# Mutating a nanobody against a Chromobacterium DUF3768 domain-containing protein

Target, a DUF3768 domain-containing protein from Chromobacterium: MNQLRTAELNDQLRAGLPFSTPGLGQVCCTPGFNALADPDRFFTAVRDFSVFQIGNDPYLEHDFGQVEIDGDTVFWKIDYYALDGEQGSAAPWDATQTRRVLTLMLAEEY

Starting nanobody, numbered sequentially along the chain: DVQLVESGGGLVHPGGSLRLSCAASGRPLSVFDMGWFRQAPGKDREFVAAIFKSGGSTYYADSVQGRFTISRDNDKNSVYLQMNSLKPEDTAVYYCAALAYERVGNEPTYKNYWGRGTQVTVSS

Backbone model:
Amino acid sequence: MNQLRTAELNDQLRAGLPFSTPGLGQVCCTPGFNALADPDRFFTAVRDFSVFQIGNDPYLEHDFGQVEIDGDTVFWKIDYYALDGEQGSAAPWDATQTRRVLTLMLAEEY
Amino acid sequence: DVQLVESGGGLVHPGGSLRLSCAASGRPLSVFDMGWFRQAPGKDREFVAAIFKSGGSTYYADSVQGRFTISRDNDKNSVYLQMNSLKPEDTAVYYCAALAYERVGNEPTYKNYWGRGTQVTVSS
């Protein structure tokens, strides 16, 4: 049940790309990602990502993936911090206790 | 840096239509990706629609696809949300959002700007 709620919050944050969503999470893009010629195509592809398998999503949290467009590979991941920003969240399924960060990056920046 | 003011909210019956406007000032709208979010009482703010600055591509939350249309008018420095076939579950405060790339310290990130919101109520 906590895994399902965590995945729901992660999916909700992804659905708002490229915008951060107040009360839910922040979106960060790395320098390599920002240098891409057409980042909007990657935002669309990450929003639409649905290929979650046990090999890449063993905990069913929907917190990591990759997309490839025209030879460029982008990784995306969601990290969960406690509200102090220094420790990991004890309750990723609870947005009120978690600073959730979705990061988009080039594969070579991972 | 940029100010966003929403308008056009109101009370409407199910099946009705409304058009929301978001007027931007301070900077040209053309430099931002623009979007609409909404927040119902007691719920998290959620994404509704976006229009990208490059190419004007649009995308929508599944719950509004086919019923809502986002558009922009650079001459009026405004973005719009046409809402058709409204349902009670569309009742919320609707917020305009603008997104620009900025560095925050050493980390590059996109900065979000938000309007004050406009209330939409869909009720029998």
């Amino acid at each position: 049940m906590n895994q399902l709620r965590t995945a729901e919050l992660n999916d909700q944050l992804r659905a708002g790309l490229p915008f951060s969503t107040p009360g839910l999470g922040q979106v960060c893009c790395t320098p390599g990602f920002n240098a891409l010629a057409d980042p909007d195509r990657f935002f669309t592809a990450v929003r639409d990502f649905s290929v979650f398998q046990i090999g890449n999503d063993p905990y069913l949290e929907h917190d990591f993936g990759q997309v490839e467009i025209d030879g460029d590979t982008v990784f995306w991941k969601i990290d969960y911090y406690a509200l102090d920003g220094e420790q990991g969240s004890a309750a990723p399924w609870d947005a009120t206790q978690t600073r959730r960060v979705l990061t988009l990056m080039l594969a070579e920046e991972y | 840096d940029v100010q966003l003011v929403e308008s056009g909210g109101g009370l409407v019956h199910p099946g009705g239509s409304l058009r929301l406007s978001c007027a931007a000032s301070g900077r040209p709208l053309s430099v931002f990706d623009m979007g609409w979010f909404r927040q119902a009482p007691g719920k998290d703010r959620e994404f509704v629609a976006a229009i990208f600055k490059s190419g004007g591509s649009t995308y929508y939350a599944d719950s509004v696809q086919g019923r809502f249309t986002i558009s922009r008018d650079n001459d009026k420095n405004s973005v719009y949300l046409q809402m058709n076939s409204l349902k009670p579950e569309d009742t919320a405060v609707y917020y305009c959002a603008a997104l620009a790339y900025e560095r925050v310290g050493n980390e590059p990130t996109y900065k979000n700007y938000w309007g004050r919101g406009t209330q939409v109520t869909v009720s029998s």

All structures and outcomes here are computed predictions, untested by experiment.

## Round 1: D33→N, S54→G, Y59→E

Q: Consider D33→N, S54→G and Y59→E. Do they raise, lower or preserve binding?

A: They sharply lower predicted binding, so the starting design remains the current lead. Binder Y59 lies against target R47, while binder D33 and S54 sit near target D40. The variant cannot be placed reliably. Losing the tyrosine ring may outweigh any relief from neutralizing D33.

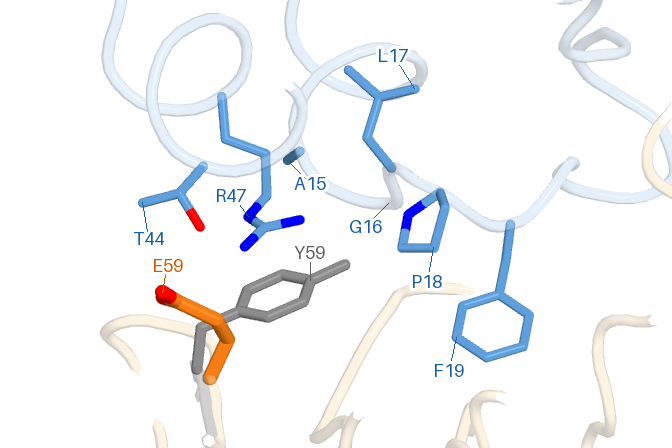
Y59→E near target L17 and R47, with the old side chain gray, the new one orange and target residues blue. Throughout, dashed lines are the polar contacts of just the one model drawn; the description keeps to bonds found in a majority of the models.

## Round 2: K53→R, N112→Q

Q: What happens to binding with K53→R and N112→Q?

A: It likely goes up, and both mutations are kept. In CDR2, R53 brushes target D40, where lysine had no lasting contact. In CDR3, Q112 preserves asparagine's packing against target F19 and its hydrogen bond to the target S20 backbone. Such similar contacts leave the gain largely unexplained.

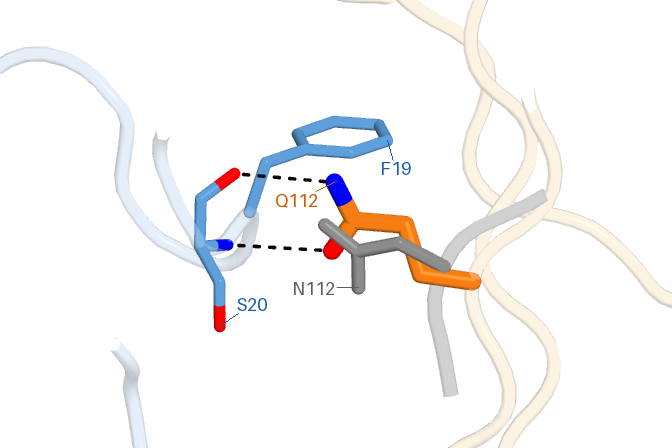
N112→Q beside target F19 and S20.

## Round 3: D33→K, A98→I, R103→M

Q: Do D33→K, A98→I and R103→M improve affinity?

A: No, predicted affinity falls, and the current lead stands. Lysine looks a natural replacement for an acid facing target D40, but the variant has no dependable docking. Binder A98 grazes target F19, so isoleucine might crowd that spot; binder R103 has no regular partner to lose.

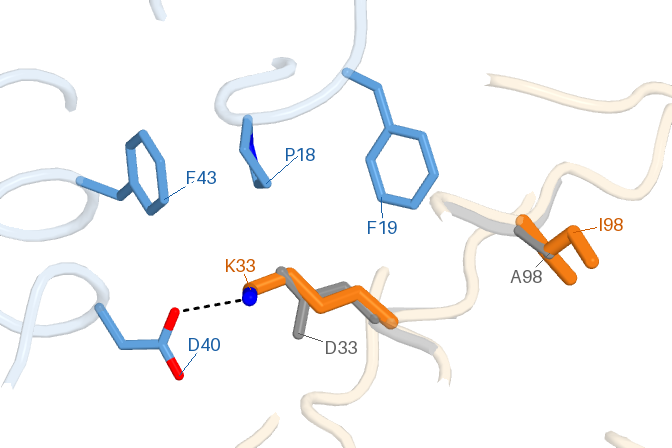
D33→K and A98→I near target F19 and D40.

## Round 4: A50→Y, A98→N

Q: Any binding benefit from A50→Y with A98→N?

A: None. The pair is a large predicted liability and is dropped. Both binder alanines lightly touch target F19. The variant's placement is uncertain, but larger side chains may leave too little room for that ring.

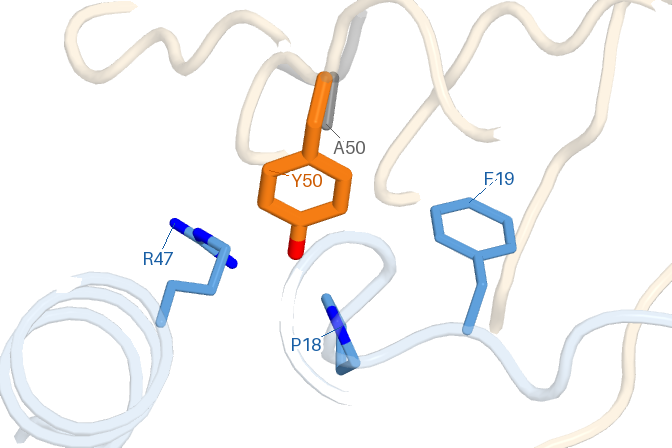
A50→Y near target P18, F19 and R47.

## Round 5: F52→P, L99→A

Q: If F52→P and L99→A were the only differences from the current lead, would binding remain the same?

A: Yes, roughly, in the prediction, and neither is adopted. Binder F52 rests against target P18, D40 and R47, whereas proline only skims D40. Binder A99 keeps target F19 but loses P18. Other shifts may compensate: binder D33 gains target F19, and binder Y110 trades target C29 for P18.

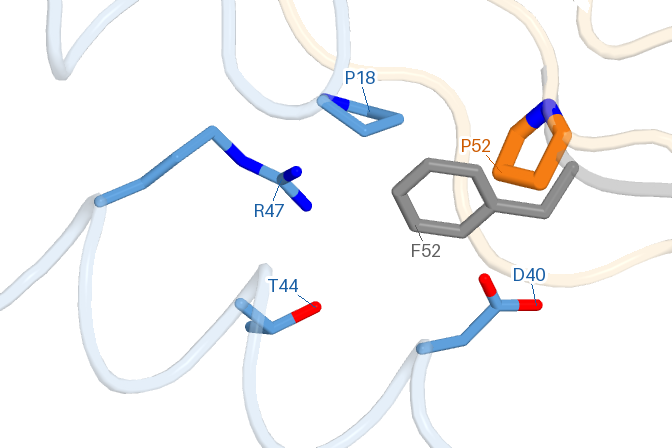
F52→P near target P18, D40 and R47.

## Round 6: L99→F, Y110→M

Q: Are L99→F and Y110→M worth making?

A: Probably not; binding is predicted to fall, and both are discarded. In CDR3, L99 contacts target P18 and F19, and Y110 contacts target C29. With no reliable complex to inspect, crowding at 99 and loss of the ring at 110 are both plausible causes.

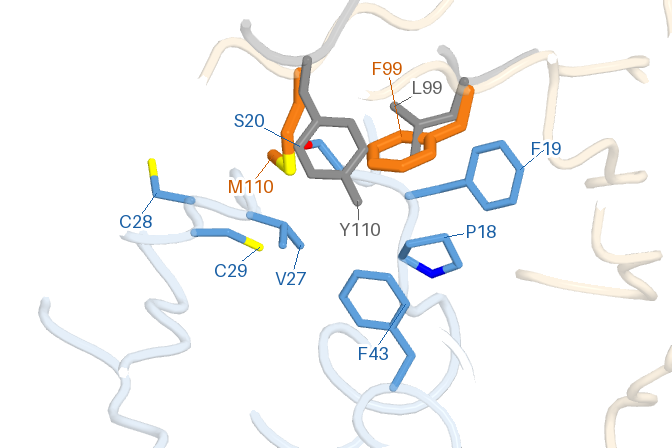
L99→F and Y110→M near target P18, F19 and C29.

## Round 7: G35→P, F52→L

Q: Consider G35→P and F52→L. Does binding rise, fall or hold?

A: It is predicted to fall steeply, leaving the current lead in place. No convincing binding mode emerges. Binder F52 covers target P18, D40 and R47, yet was replaceable in round 5. Suspicion therefore leans toward binder position 35, beside target F19, where proline could distort the backbone.

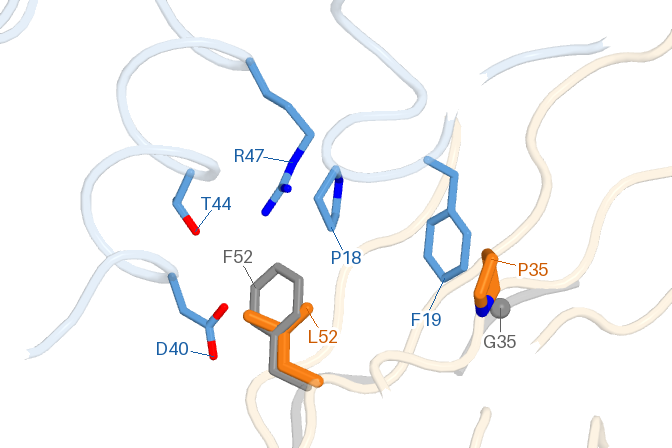
G35→P and F52→L laid onto the earlier design's pose, near target F19, D40 and R47.

## Round 8: G35→Y, Y59→G, R103→H

Q: What happens to binding in the G35→Y, Y59→G, R103→H variant?

A: It likely drops a long way, and nothing is kept. The variant cannot be docked with confidence. Tyrosine at binder position 35 may occupy space that target F19 needs, while glycine at 59 removes the ring lying on target R47. Binder R103 has no stable contact.

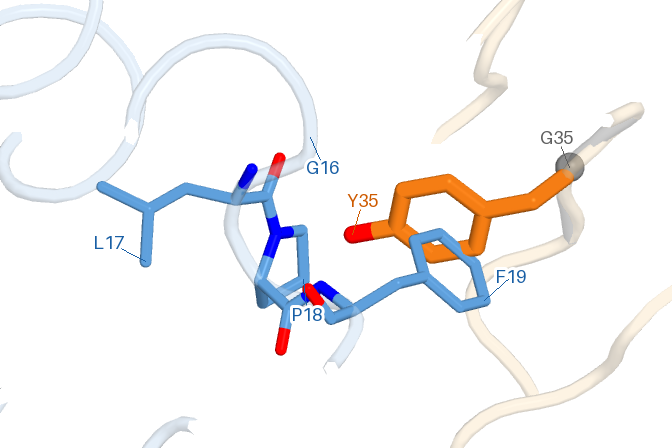
G35→Y laid onto the earlier design's pose, near target P18 and F19.

## Round 9: F52→M, P108→L

Q: Is F52→M with P108→L a gain-of-affinity change?

A: Yes, modelled affinity improves, making this the current lead. Binder M52 retains target P18 and D40 but gives up R47. In CDR3, L108 settles against target N34, which proline hardly reached. Leucine's reach or methionine's flexibility could be responsible.

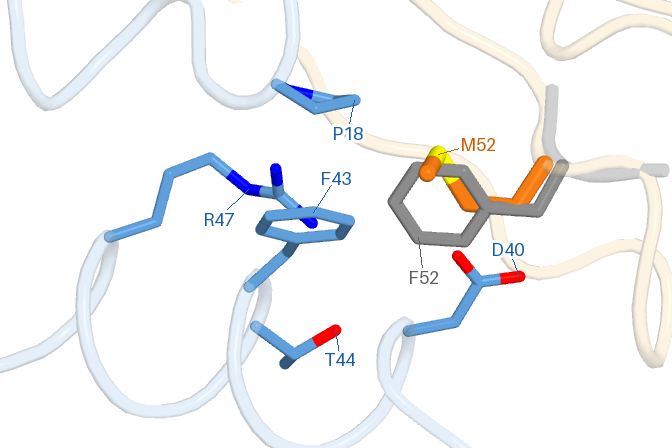
F52→M near target P18, D40 and R47.

## Round 10: S54→T, L108→F

Q: Any binding benefit from S54→T and L108→F?

A: Neither benefit nor harm is predicted, so the current lead stays. Binder T54 turns a faint touch on target D40 into a hydrogen bond. Binder positions 108 and 110 lose packing on target N34, while binder Y101 gains it and binder R45 meets target P22. These changes may cancel.

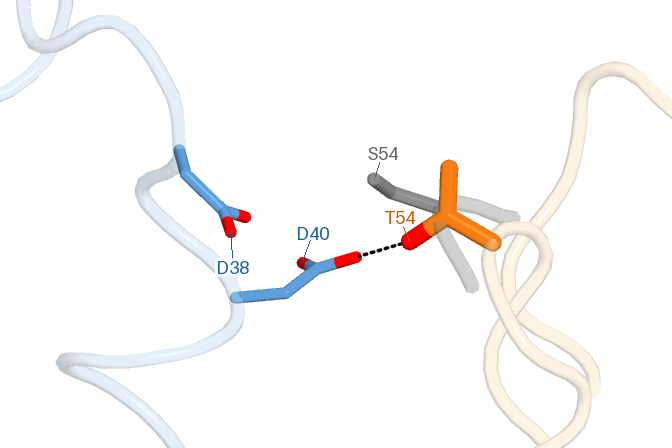
S54→T beside target D38 and D40.

## Round 11: R53→D, Y110→I

Q: If only R53→D and Y110→I were changed, would binding remain the same?

A: No, it is expected to decrease, and both are set aside. Binder D53 brings a negative charge near target D40, where arginine had no persistent contact. Binder I110 keeps target C29 but loses tyrosine's packing and hydrogen bond with target N34. Either could hurt, despite binder R45 gaining target P22.

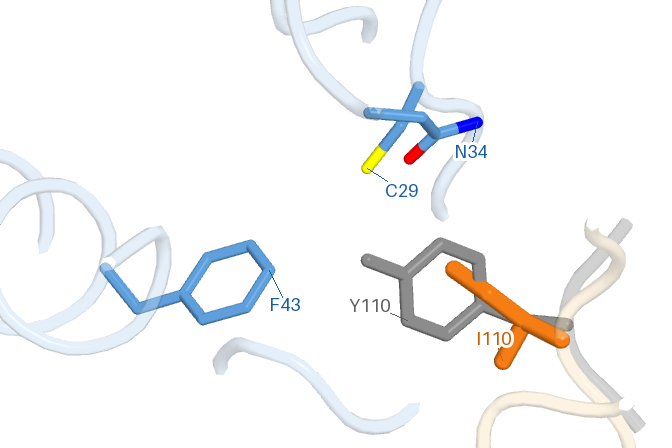
Y110→I near target C29, N34 and F43.

## Round 12: D33→H, S57→I

Q: How about D33→H with S57→I: worth it?

A: Probably, yes. A large gain in binding is predicted, and both carry forward. In CDR1, H33 replaces a like-charge pairing with a hydrogen bond to target D40, and its ring lies against target P18 and F19. Binder I57 newly grazes target T44 and R47.

Nearby, binder R53 forms a salt bridge with target D40, binder A50 meets target F19, and binder M52 shifts from target P18 to F43. Target N34 loses binder L108's packing and binder Y110's hydrogen bond. Histidine plausibly suits this mixed acidic and nonpolar patch, though its effect is not isolated.

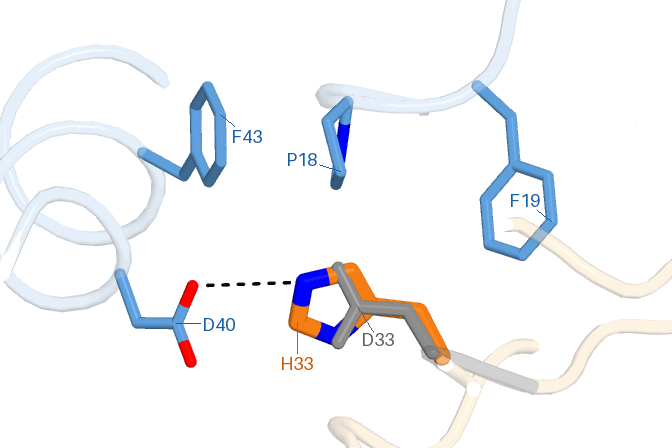
D33→H among target P18, F19 and D40.

## Round 13: Y101→L, T109→V, Y110→W

Q: Consider Y101→L, T109→V and Y110→W. Do they raise, lower or preserve binding?

A: They raise predicted binding, and all three join the current lead. Binder W110 keeps target C29 and F43 and adds a hydrogen bond to N34, consistent with indole's broad face and NH donor. Binder L101 still contacts target N34 but loses tyrosine's hydrogen bond there and its contact with target P39. Binder V109 brushes target N34, binder L108 returns to it, and binder H33 adds packing on target D40.

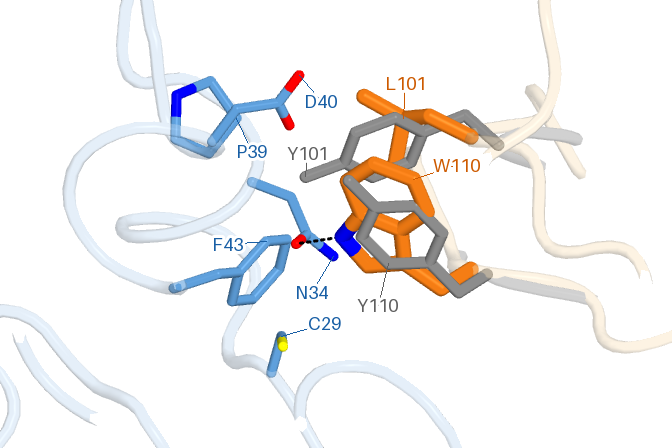
Y110→W and Y101→L near target C29, N34 and F43.

## Round 14: R53→Y, W110→L

Q: What happens to binding with R53→Y and W110→L?

A: It likely goes down, so neither is retained. Binder Y53 cannot maintain the salt bridge to target D40. Binder L110 only skims target P18, V27 and C29, losing F43 and the N34 hydrogen bond. Both losses probably matter, alongside smaller shifts elsewhere.

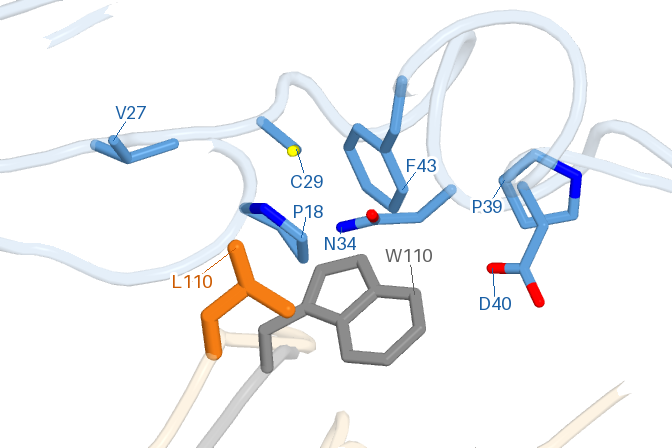
W110→L near target C29, N34 and F43.

## Round 15: A50→P, L99→I, L101→I

Q: Do A50→P, L99→I and L101→I increase affinity?

A: No, computed affinity declines, and the current lead holds. Both isoleucines keep the leucines' partners, but binder positions 50 and 33 lose target F19, and binder M52 loses target F43. Proline may disturb the surface around F19, and gains such as binder T58's hydrogen bond to target R47 apparently fail to compensate.

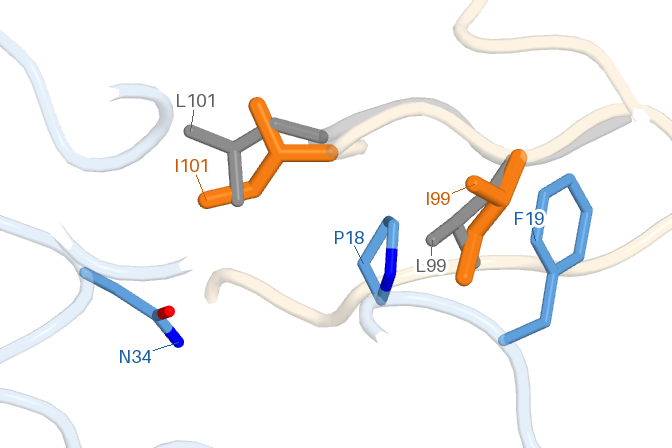
L99→I and L101→I near target P18, F19 and N34.

## Round 16: A98→F, Q112→N

Q: Any binding benefit from A98→F with Q112→N?

A: None; the pair is a predicted liability and is left out. Binder F98, like alanine, scarcely reaches target F19. The shorter binder N112 keeps the hydrogen bond to target S20, but it and binder A97 lose target F19. This looser enclosure may outweigh binder S54's new hydrogen bond to target D40.

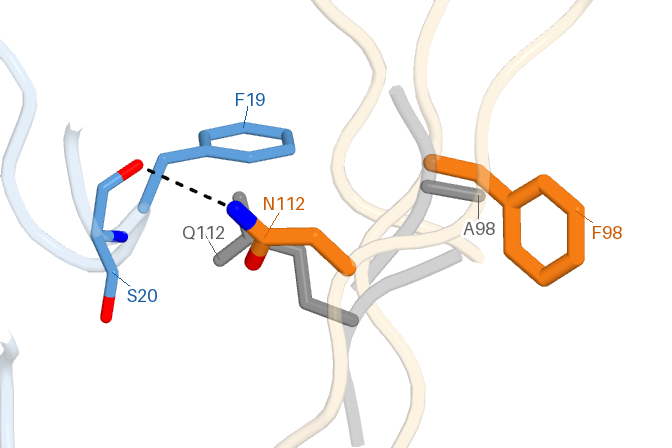
Q112→N and A98→F beside target F19 and S20.

## What this target wants from a binder

The best design comes from round 13 and is predicted to bind far better than the start. It carries D33→H, F52→M, K53→R, S57→I, Y101→L, P108→L, T109→V, Y110→W and N112→Q.

Its sequence: DVQLVESGGGLVHPGGSLRLSCAASGRPLSVFHMGWFRQAPGKDREFVAAIMRSGGITYYADSVQGRFTISRDNDKNSVYLQMNSLKPEDTAVYYCAALALERVGNELVWKQYWGRGTQVTVSS

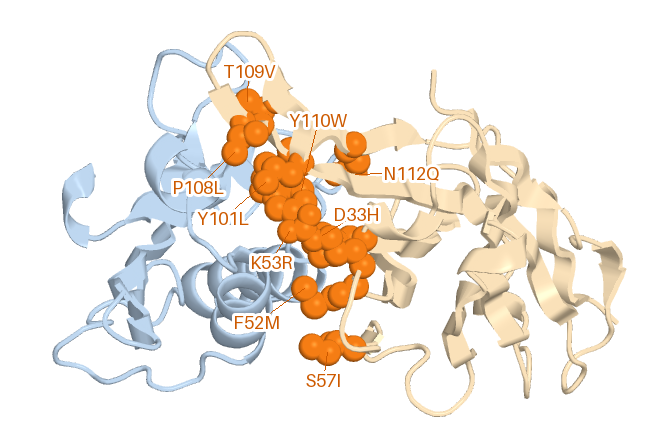
The final complex, with the target pale blue, the binder pale orange and side chains that differ from the start as orange spheres.

The predictions favor enclosing target F19 with binder H33, F37, A50, A97, L99 and Q112, the last also hydrogen bonding to the target S20 backbone. Opposite target D40, they favor a hydrogen-bonding ring at binder position 33 and a positive charge at 53, with flexible M52 alongside. Target C29, F43 and N34 suit a large aromatic donor at binder position 110, supported by leucines at 101 and 108. Aromatic binder Y59 covers target G16, L17 and R47.

The predictions disfavor acids at binder positions 33 and 53, bulk or proline at 35 and 50, larger residues at 98, and loss of the rings at 59 and 110. Because every round combines mutations, these individual preferences remain inferences.